A surface that mixes carboxylates with hydrophobic side chains poses a chemical problem: a binder must shut water out of the greasy parts without stranding a charge that water used to solvate. Our target, a DUF3303 family protein from Bdellovibrio, offers such a surface where a helix lies beside a strand. The binder is a nanobody of 121 residues. All structures and outcomes here come from prediction, and none has been measured.

Target sequence: MHFLAKIAIPADAGNKFISNKNFNEKMDELISGLKPEAAYFCAMDGQRTIFALINVDSSADIPRLAEPFWLSMNANVEFIPAMTQAEFGKAMPGIKQSVEKFGKSMTM

Starting nanobody: QVQLVESGGGLVQAGGSLRLSCAASGFTSGINSVYWYRQAPGKEREWVAAINRKTGSARYADSVKGRFTISRDNAKNTVYLQMNSLKPEDTAVYYCNVLVFYPGGWFEMYWGQGTQVTVSA

Predicted starting complex, target first:
């Protein structure tokens, strides 16, 4: 199952980390531990933020994937379910059923 | 910018050997470690091996320990994966992967296009 991992780094932790002479090596190790298909470094809401597209098979994997960022950076870590176009296609029957049952009742 | 090109894949019988290469070009000074992944048909991509280019320190997935050896030639900006005692289960597309770090702490992720390895019984 695909997830978009959002890792928001507090400014104080990010400042300490980027000032470390081994920053690149440590960050490489942390990000690569997620085994990401894609990863991006950006600024979001005034914080250094990493987005990574990952594959997770069980909710039991979440602590193992998040703890390195929690422990080393005091980061906020979110796992957002993501779908391929094909996976979204499998969801369409349920969406159509919900539209039929609830869509008209909410119009004025 | 970085380009990664894998080579050395092919068809081999079980018990055979292949050597894969990952050649990097462009802004290679930003690369710390090089990673090999593989993806078999119908399966999720899995990590295989990694090497720190600066120290030469290597790591391996349990499924390949003792059979695969990762090495580097920094003069050629190339990383090798020597695959011995190959099994049909090693059949996959093999990809190399890097994070490239730029001044200021930013990074970009790059993948090669992959090279096919097929191990026949």
């Amino acid at each position: 199952m695909h997830f978009l991992a959002k890792i928001a780094i507090p400014a104080d932790a990010g400042n300490k980390f980027i000032s470390n002479k081994n920053f690149n090596e440590k960050m490489d190790e942390l990000i690569s531990g997620l085994k990401p298909e894609a990863a991006y470094f950006c600024a979001m809401d005034g914080q250094r933020t990493i987005f990574a597209l990952i594959n997770v098979d069980s909710s039991a994997d979440i602590p193992r994937l998040a703890e390195p960022f929690w422990l080393s950076m005091n980061a906020n870590v979110e796992f957002i379910p993501a779908m391929t176009q094909a996976e979204f296609g499998k969801a369409m029957p349920g969406i159509k059923q919900s539209v039929e049952k609830f869509g008209k009742s909410m119009t004025m | 910018q970085v380009q990664l090109v894998e080579s050395g894949g092919g068809l081999v019988q079980a018990g055979g050997s292949l050597r894969l290469s990952c050649a990097a070009s462009g802004f290679t000074s930003g690369i710390n470690s090089v990673y090999w992944y593989r993806q078999a048909p119908g399966k999720e991509r899995e990590w295989v091996a990694a090497i720190n280019r600066k120290t030469g320190s290597a790591r391996y997935a349990d499924s390949v320990k003792g059979r695969f050896t990762i090495s580097r030639d920094n003069a050629k900006n190339t990383v090798y994966l020597q695959m011995n005692s190959l099994k049909p289960e090693d059949t996959a597309v093999y990809y190399c992967n890097v994070l490239v770090f730029y001044p200021g702490g930013w990074f970009e992720m790059y993948w090669g296009q992959g090279t096919q390895v097929t191990v026949s019984a």

Residues are numbered sequentially along each chain, not by an antibody scheme. In the starting model, the binder's CDR1 and CDR2 face the target's helix around Asn24, Glu25, Asp28 and Ser32. CDR3 spans that helix and the strand from Glu37 to Phe41, while framework residues meet the target's Lys35 and Glu37. Each variant carries one edit to the binder and is compared with the template, meaning the best design up to that point.

We begin in CDR1 with Y35K, which is computed to be favorable. The binder's Tyr35 lies against the target's Asp28 and Ser32 and hydrogen-bonds to both. Lysine keeps the bond to Ser32 and forms a salt bridge with Asp28, so the likely gain is a full positive charge where the carboxylate had a neutral partner. Nearby, the binder's Asn32, Ser33 and Tyr37 gain hydrogen bonds to the target's Asn24 backbone, Asp28 and Pro36 backbone, respectively. Lys35 enters the template.

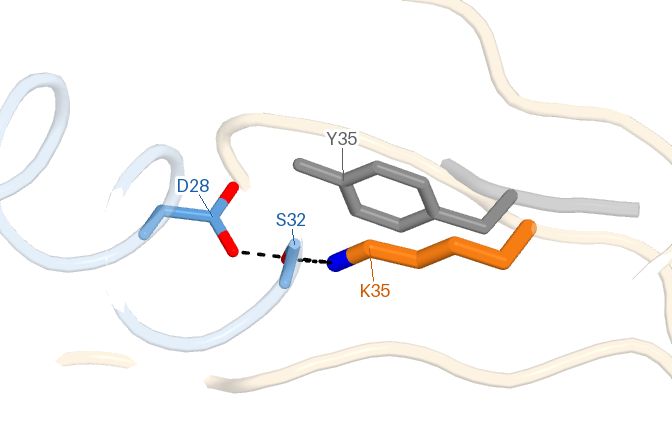
Y35K beside the target's Asp28 and Ser32, with the old side chain in gray, the new one in orange and target residues in blue. In every panel, a dashed line is a polar contact in that particular model; some don't hold up in repeat predictions, and the text doesn't count them.

F107L, in CDR3, comes out far behind in the prediction. The binder's Phe107 rests among the target's Ile31, Ala39, Tyr40, Phe41 and Ile50, where helix and strands meet. Leucine reaches only Ala39 and Phe41. Both side chains are hydrophobic, so the loss probably reflects size and shape: the broad ring fills a space that a short branched chain cannot.

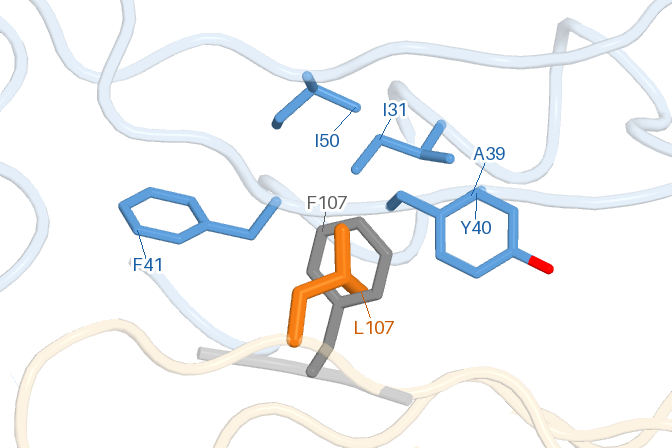
F107L with the target's Ile31, Ala39, Tyr40, Phe41 and Ile50.

With N32Y, in CDR1, predicted affinity is higher. The binder's Asn32 touches the target's Asn24, Glu25 and Asp28 and hydrogen-bonds to the Asn24 backbone. Tyrosine gives up that bond but covers the same residues, presumably with a broader, flatter surface. The binder's Ser33 loses a backbone hydrogen bond to Asp28, while its Tyr37 gains a bond to the backbone of the target's Lys35. The template is now Y35K/N32Y.

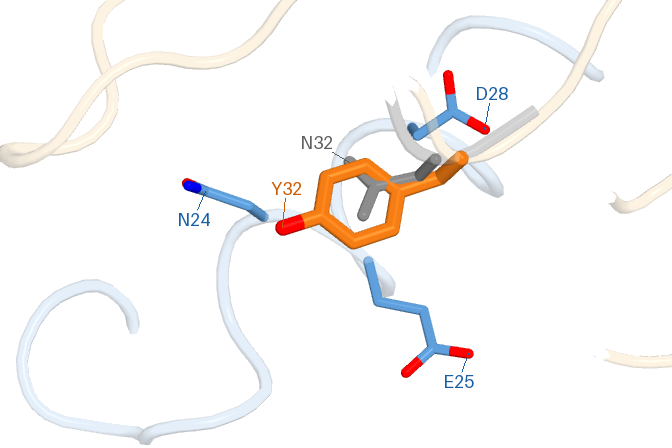
N32Y with the target's Asn24, Glu25 and Asp28.

Y32R is expected to be a weaker binder than this template. Arginine lies against the same Asn24, Glu25 and Asp28, yet forms no salt bridge with either acid. The binder's Ser33 recovers its backbone bond to Asp28, and its Asn52 bonds to Glu25, without making up the difference. Perhaps a flexible chain covers this part of the helix less well than a rigid ring. Placing a cation near acids does not ensure that they pair.

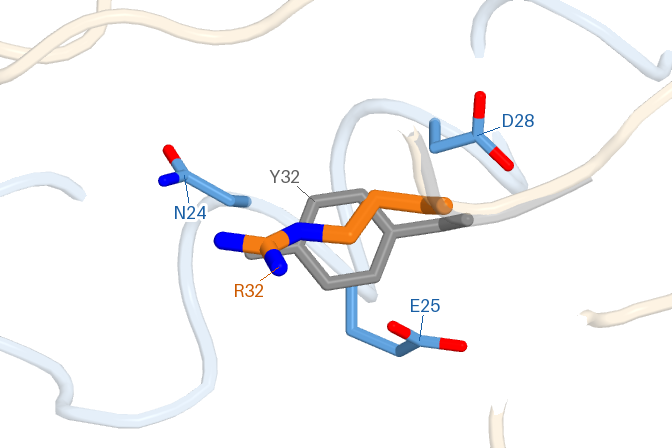
Y32R with the target's Asn24, Glu25 and Asp28.

G104L, in CDR3, leaves the prediction about level. The binder's Gly104 only grazes the target's Ile18, and leucine adds no more than glancing contact with Phe23 and Asn24. The backbones of the binder's Tyr102 and Gly105 gain hydrogen bonds to Asn24, with no clear benefit. The leucine seems to bury too little surface to matter, and the template keeps glycine.

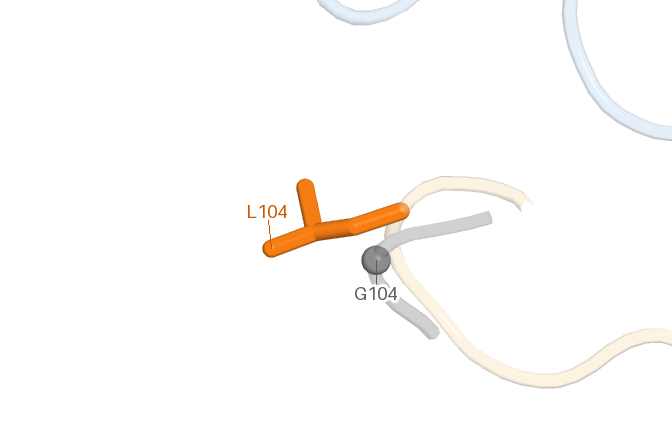
G104L, with no target residue near enough to be drawn.

Y32S is inferior by the score. Serine still meets the target's Glu25 and Asp28 but lacks tyrosine's contact with Asn24. Around it, the binder's Ser33 trades its side-chain bond to Asp28 for a backbone bond, and Leu99 gains contact with Asp28. The binder's Tyr37 and Met109 let go of the target's Lys35 backbone and Glu37, respectively. A small side chain apparently leaves the helix less well covered.

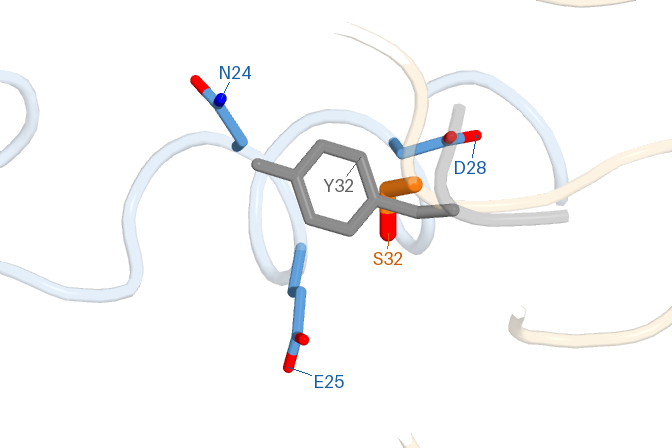
Y32S with the target's Asn24, Glu25 and Asp28.

L99E, in CDR3, is computed to be strongly unfavorable. In the template, the binder's Leu99 sits against the target's Ile31. The variant cannot be placed reliably on the target, so there are no new contacts to read. If the old arrangement held, glutamate would put a poorly solvated charge against a hydrophobic side chain and near the target's Asp28, which is a plausible cause.

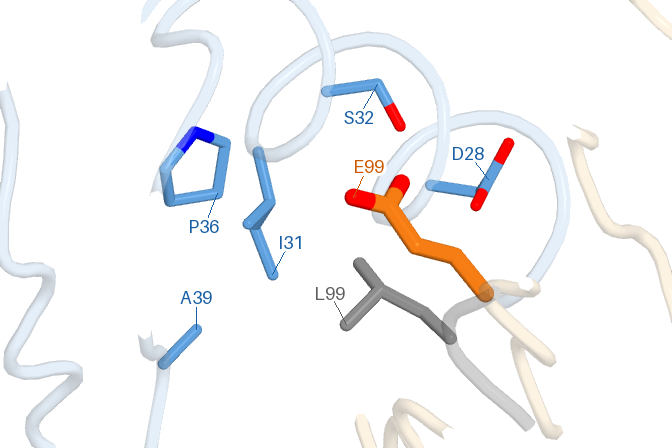
L99E laid onto the template's pose, with the target's Asp28, Ile31, Ser32, Pro36 and Ala39.

For F101L, also in CDR3, predicted affinity is much lower. The ring of the binder's Phe101 lies along the target's helix, over Asn24, Met27 and Asp28. With leucine there, the prediction settles on no dependable binding arrangement. We can only infer that the ring's area or flatness helps seat the loop, since hydrophobic character alone does not preserve the result.

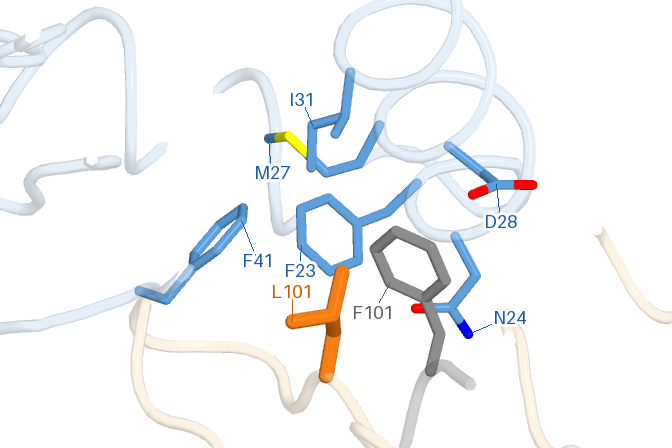
F101L with the target's Phe23, Asn24, Met27, Asp28, Ile31 and Phe41.

M109W, farther along CDR3, falls well behind the template in the prediction. The binder's Met109 follows the target's Pro36, Glu37 and Ala38, where a loop runs into the strand. Tryptophan retains Pro36 and Ala38 but loses Glu37. The binder's Tyr37 also loses its bond to the target's Lys35 backbone, while Asn52 gains one to Glu25. Methionine can bend to fit a surface, and the rigid indole probably cannot, so the larger residue ends up with less reach.

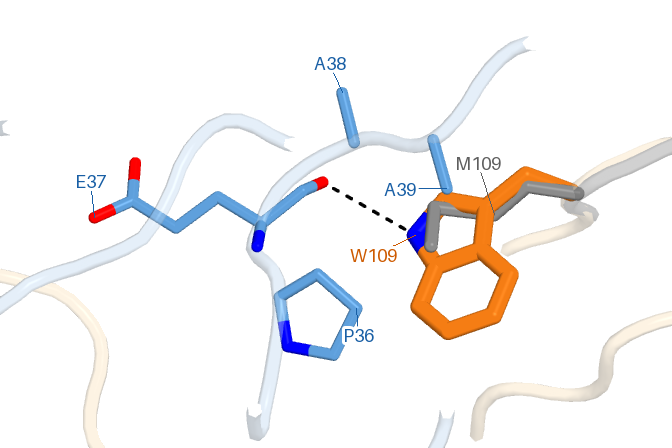
M109W with the target's Pro36, Glu37, Ala38 and Ala39.

F107L, now made on the template containing Tyr32, is again expected to be a weaker binder, though by a smaller margin than before. Leucine touches only the target's Phe41, giving up the ring's contacts with Ile31, Ala39, Tyr40 and Ile50. The contacts do not explain the milder penalty, but both backgrounds point to the same preference for phenylalanine.

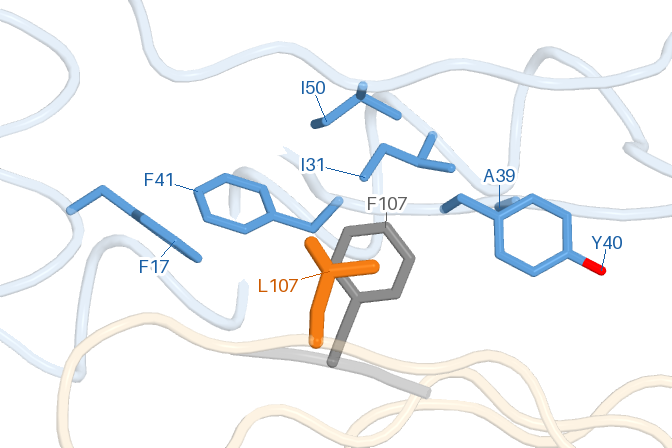
F107L with the target's Phe17, Ile31, Ala39, Tyr40, Phe41 and Ile50.

L99Y is computed to be unfavorable. Tyrosine keeps leucine's contact with the target's Ile31 and extends to Pro36. The binder's Trp106 and Met109 pick up the target's Cys42 and Ala39, respectively, while its Tyr37 loses the bond to the target's Lys35 backbone. The added contacts do not account for a worse outcome. Taken with glutamate, the result suggests that position 99 suits a nonpolar side chain of moderate size.

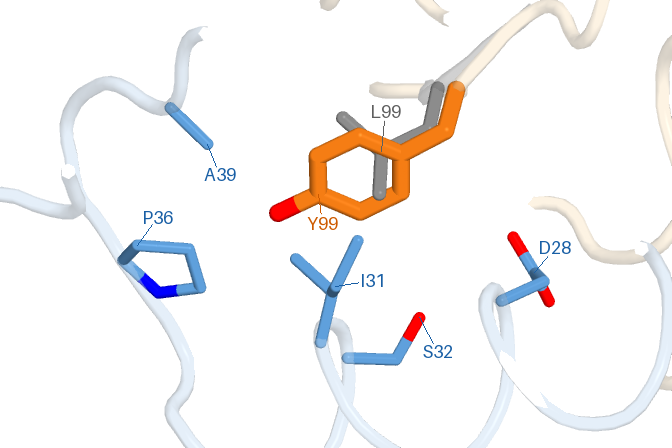
L99Y with the target's Asp28, Ile31, Ser32, Pro36 and Ala39.

G105F, in CDR3, makes little difference to predicted affinity. The binder's Gly105 merely brushes the target's Phe23 and Asn24. Phenylalanine reaches into a largely hydrophobic region, meeting Ile9, Gly14, Ile18, Phe23, Met27, Phe41, Arg48 and Met73. So much new contact might be expected to help, and the contacts alone do not show why it brings no gain. Losing glycine's backbone freedom could offset the burial.

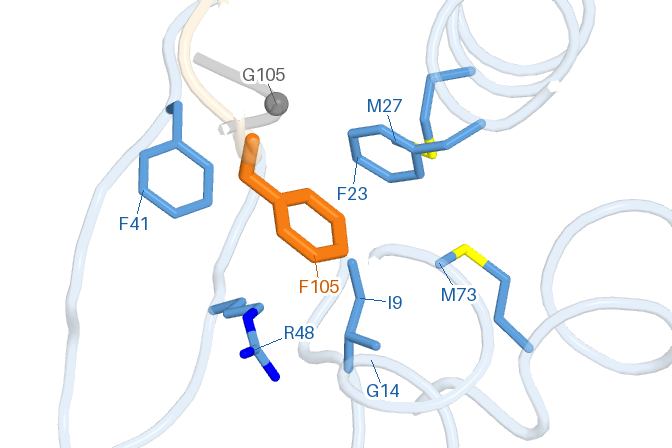
G105F with the target's Ile9, Gly14, Phe23, Met27, Phe41, Arg48 and Met73.

G105I likewise comes out about even in the prediction. Isoleucine replaces glycine's faint contacts with firmer ones to the target's Ile18, Phe23, Phe41 and Arg48. An aromatic and a branched aliphatic side chain are thus both tolerated, and neither is rewarded. Gly105 stays in the template.

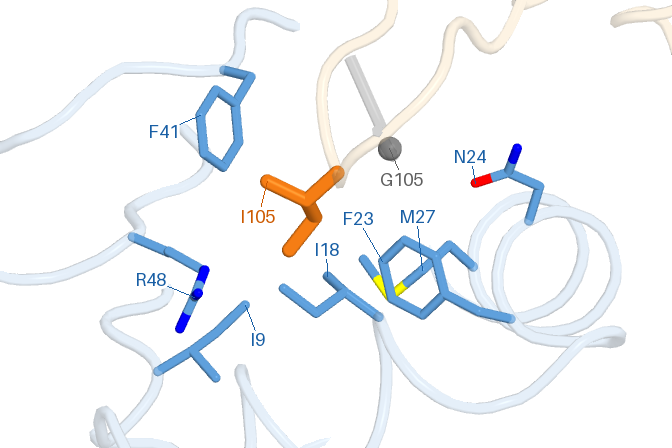
G105I with the target's Ile9, Ile18, Phe23, Asn24, Met27, Phe41 and Arg48.

S33R, in CDR1, is markedly inferior by the score. The binder's Ser33 hydrogen-bonds to the target's Asp28, and with arginine the model yields no trustworthy placement of the binder. Although the charge complements Asp28, a long side chain may not fit where a small hydroxyl sits close to the helix. It might also crowd the binder's Lys35, which already pairs with that acid.

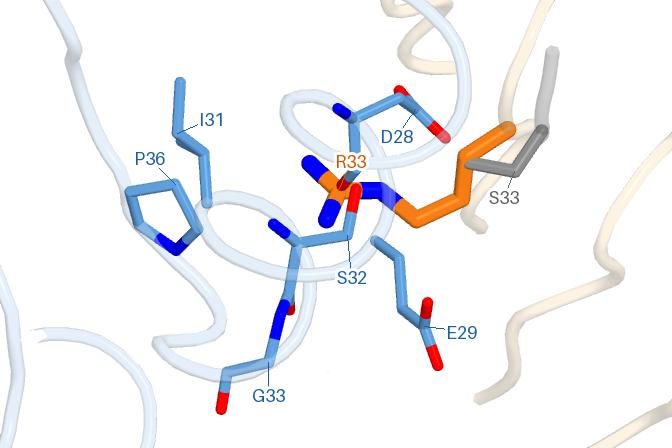
S33R laid onto the template's pose, with the target's Asp28, Glu29, Ile31, Ser32, Gly33 and Pro36.

With Y32H, predicted affinity is essentially unchanged. Histidine lies over the target's Asn24, Glu25 and Asp28, just as tyrosine does. These two rings perform alike, whereas asparagine, arginine and serine each trail tyrosine. The simplest inference is that a flat aromatic face suits this position and that tyrosine's hydroxyl is dispensable. The template retains Tyr32.

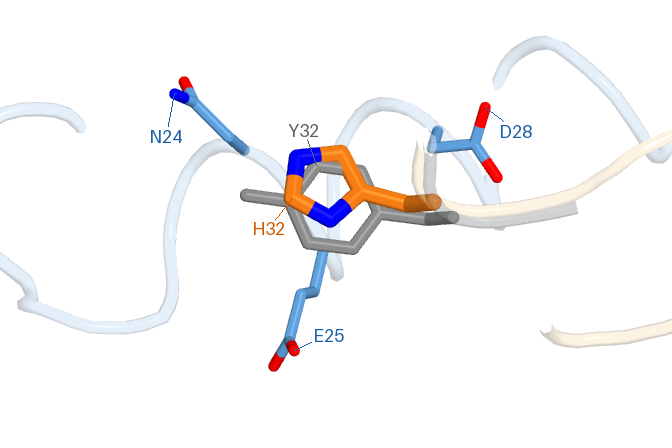
Y32H with the target's Asn24, Glu25 and Asp28.

K35Q lowers the predicted affinity. The binder's Lys35 makes a salt bridge with the target's Asp28 and a hydrogen bond with its Ser32. Glutamine makes neither and only skims Ser32, and a new contact between the binder's Met109 and the target's Ala39 does not compensate. A polar but neutral side chain appears to be a poor substitute for the ammonium group.

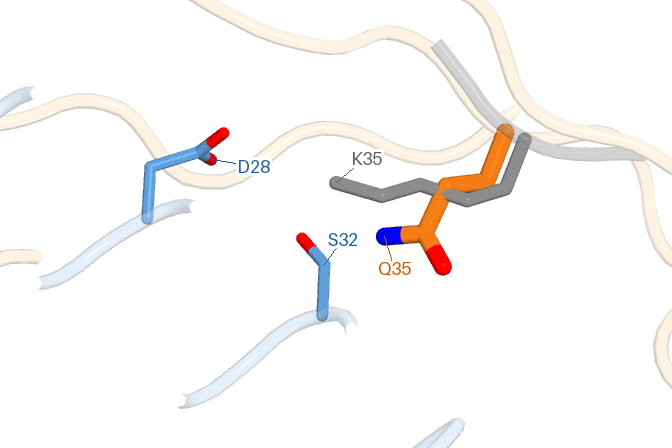
K35Q with the target's Asp28 and Ser32.

R59W, in CDR2, is computed to be roughly neutral. Neither arginine nor tryptophan keeps a consistent contact with the target, which probably explains the indifference. The backbone of the binder's Tyr102 gains a bond to the target's Asn24, and its Tyr37 loses the bond to the target's Lys35 backbone. That loss also appeared in several unfavorable variants, so seeing it here cautions against blaming it for their outcomes.

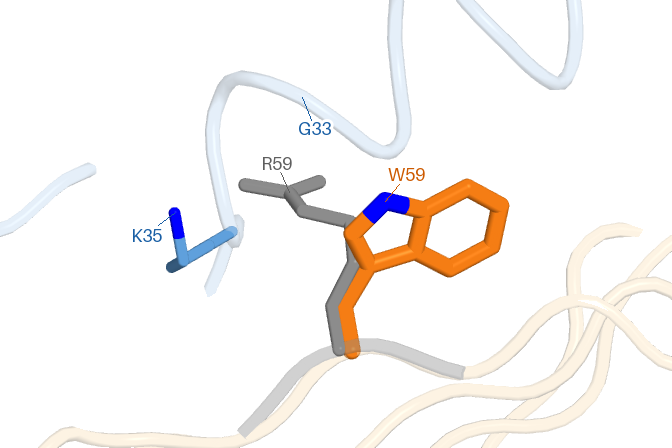
R59W with the target's Gly33 and Lys35.

K35Y is expected to be a much weaker binder than the template. It restores the starting residue at position 35 while Tyr32 remains. Tyrosine again hydrogen-bonds to the target's Asp28 and Ser32 and rests against Ser32, but the salt bridge is gone. Since both tyrosine and glutamine trail lysine, the charge pair is the most likely source of lysine's advantage. The contacts leave unexplained why the penalty is so large in this background.

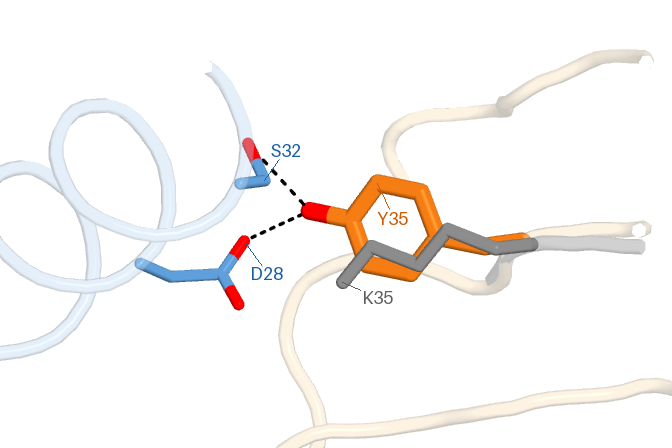
K35Y with the target's Asp28 and Ser32.

The best design overall is Y35K/N32Y. It comes out ahead of the starting nanobody in the prediction, and its interface is modelled with moderate confidence.

Final nanobody: QVQLVESGGGLVQAGGSLRLSCAASGFTSGIYSVKWYRQAPGKEREWVAAINRKTGSARYADSVKGRFTISRDNAKNTVYLQMNSLKPEDTAVYYCNVLVFYPGGWFEMYWGQGTQVTVSA

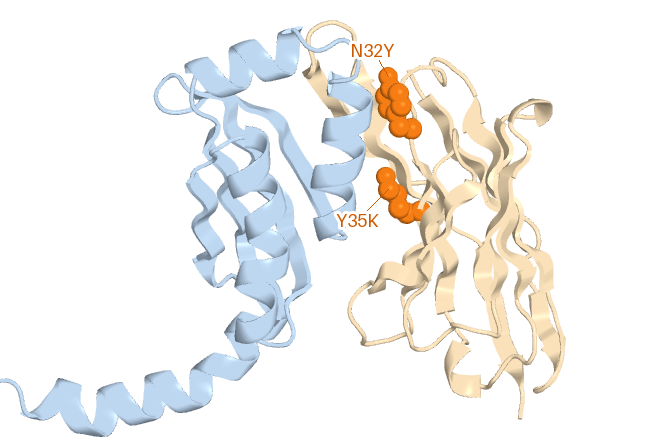
The whole final complex, with the target in pale blue, the binder in pale orange and the side chains changed by Y35K/N32Y as orange spheres.

What, then, does this target want from a binder? On the acidic face of its helix, the predictions favor lysine at binder position 35, paired with the target's Asp28 and hydrogen-bonded to its Ser32. They favor a small hydrogen-bonding residue, serine, at position 33, and a ring, tyrosine or histidine, at position 32 over the target's Asn24, Glu25 and Asp28.

In CDR3, the predictions favor hydrophobic side chains matched in shape to the surface. The binder's Phe101 covers the helix near Met27, and its Phe107 fills the space among Ile31, Ala39, Tyr40, Phe41 and Ile50. Its Leu99 rests on Ile31, and its flexible Met109 follows Pro36 to Ala38. Positions 59, 104 and 105 accept the larger hydrophobic residues tried there without a predicted gain.

The predictions argue against shrinking either phenylalanine to leucine, placing an acid or a bulky ring at position 99, putting tryptophan at 109, or removing the charge at 35. They also argue against serine at 32 and arginine at 32 or 33. Positive charge is favored where it actually pairs with the target's Asp28, and the neighboring positions appear to depend more on fit.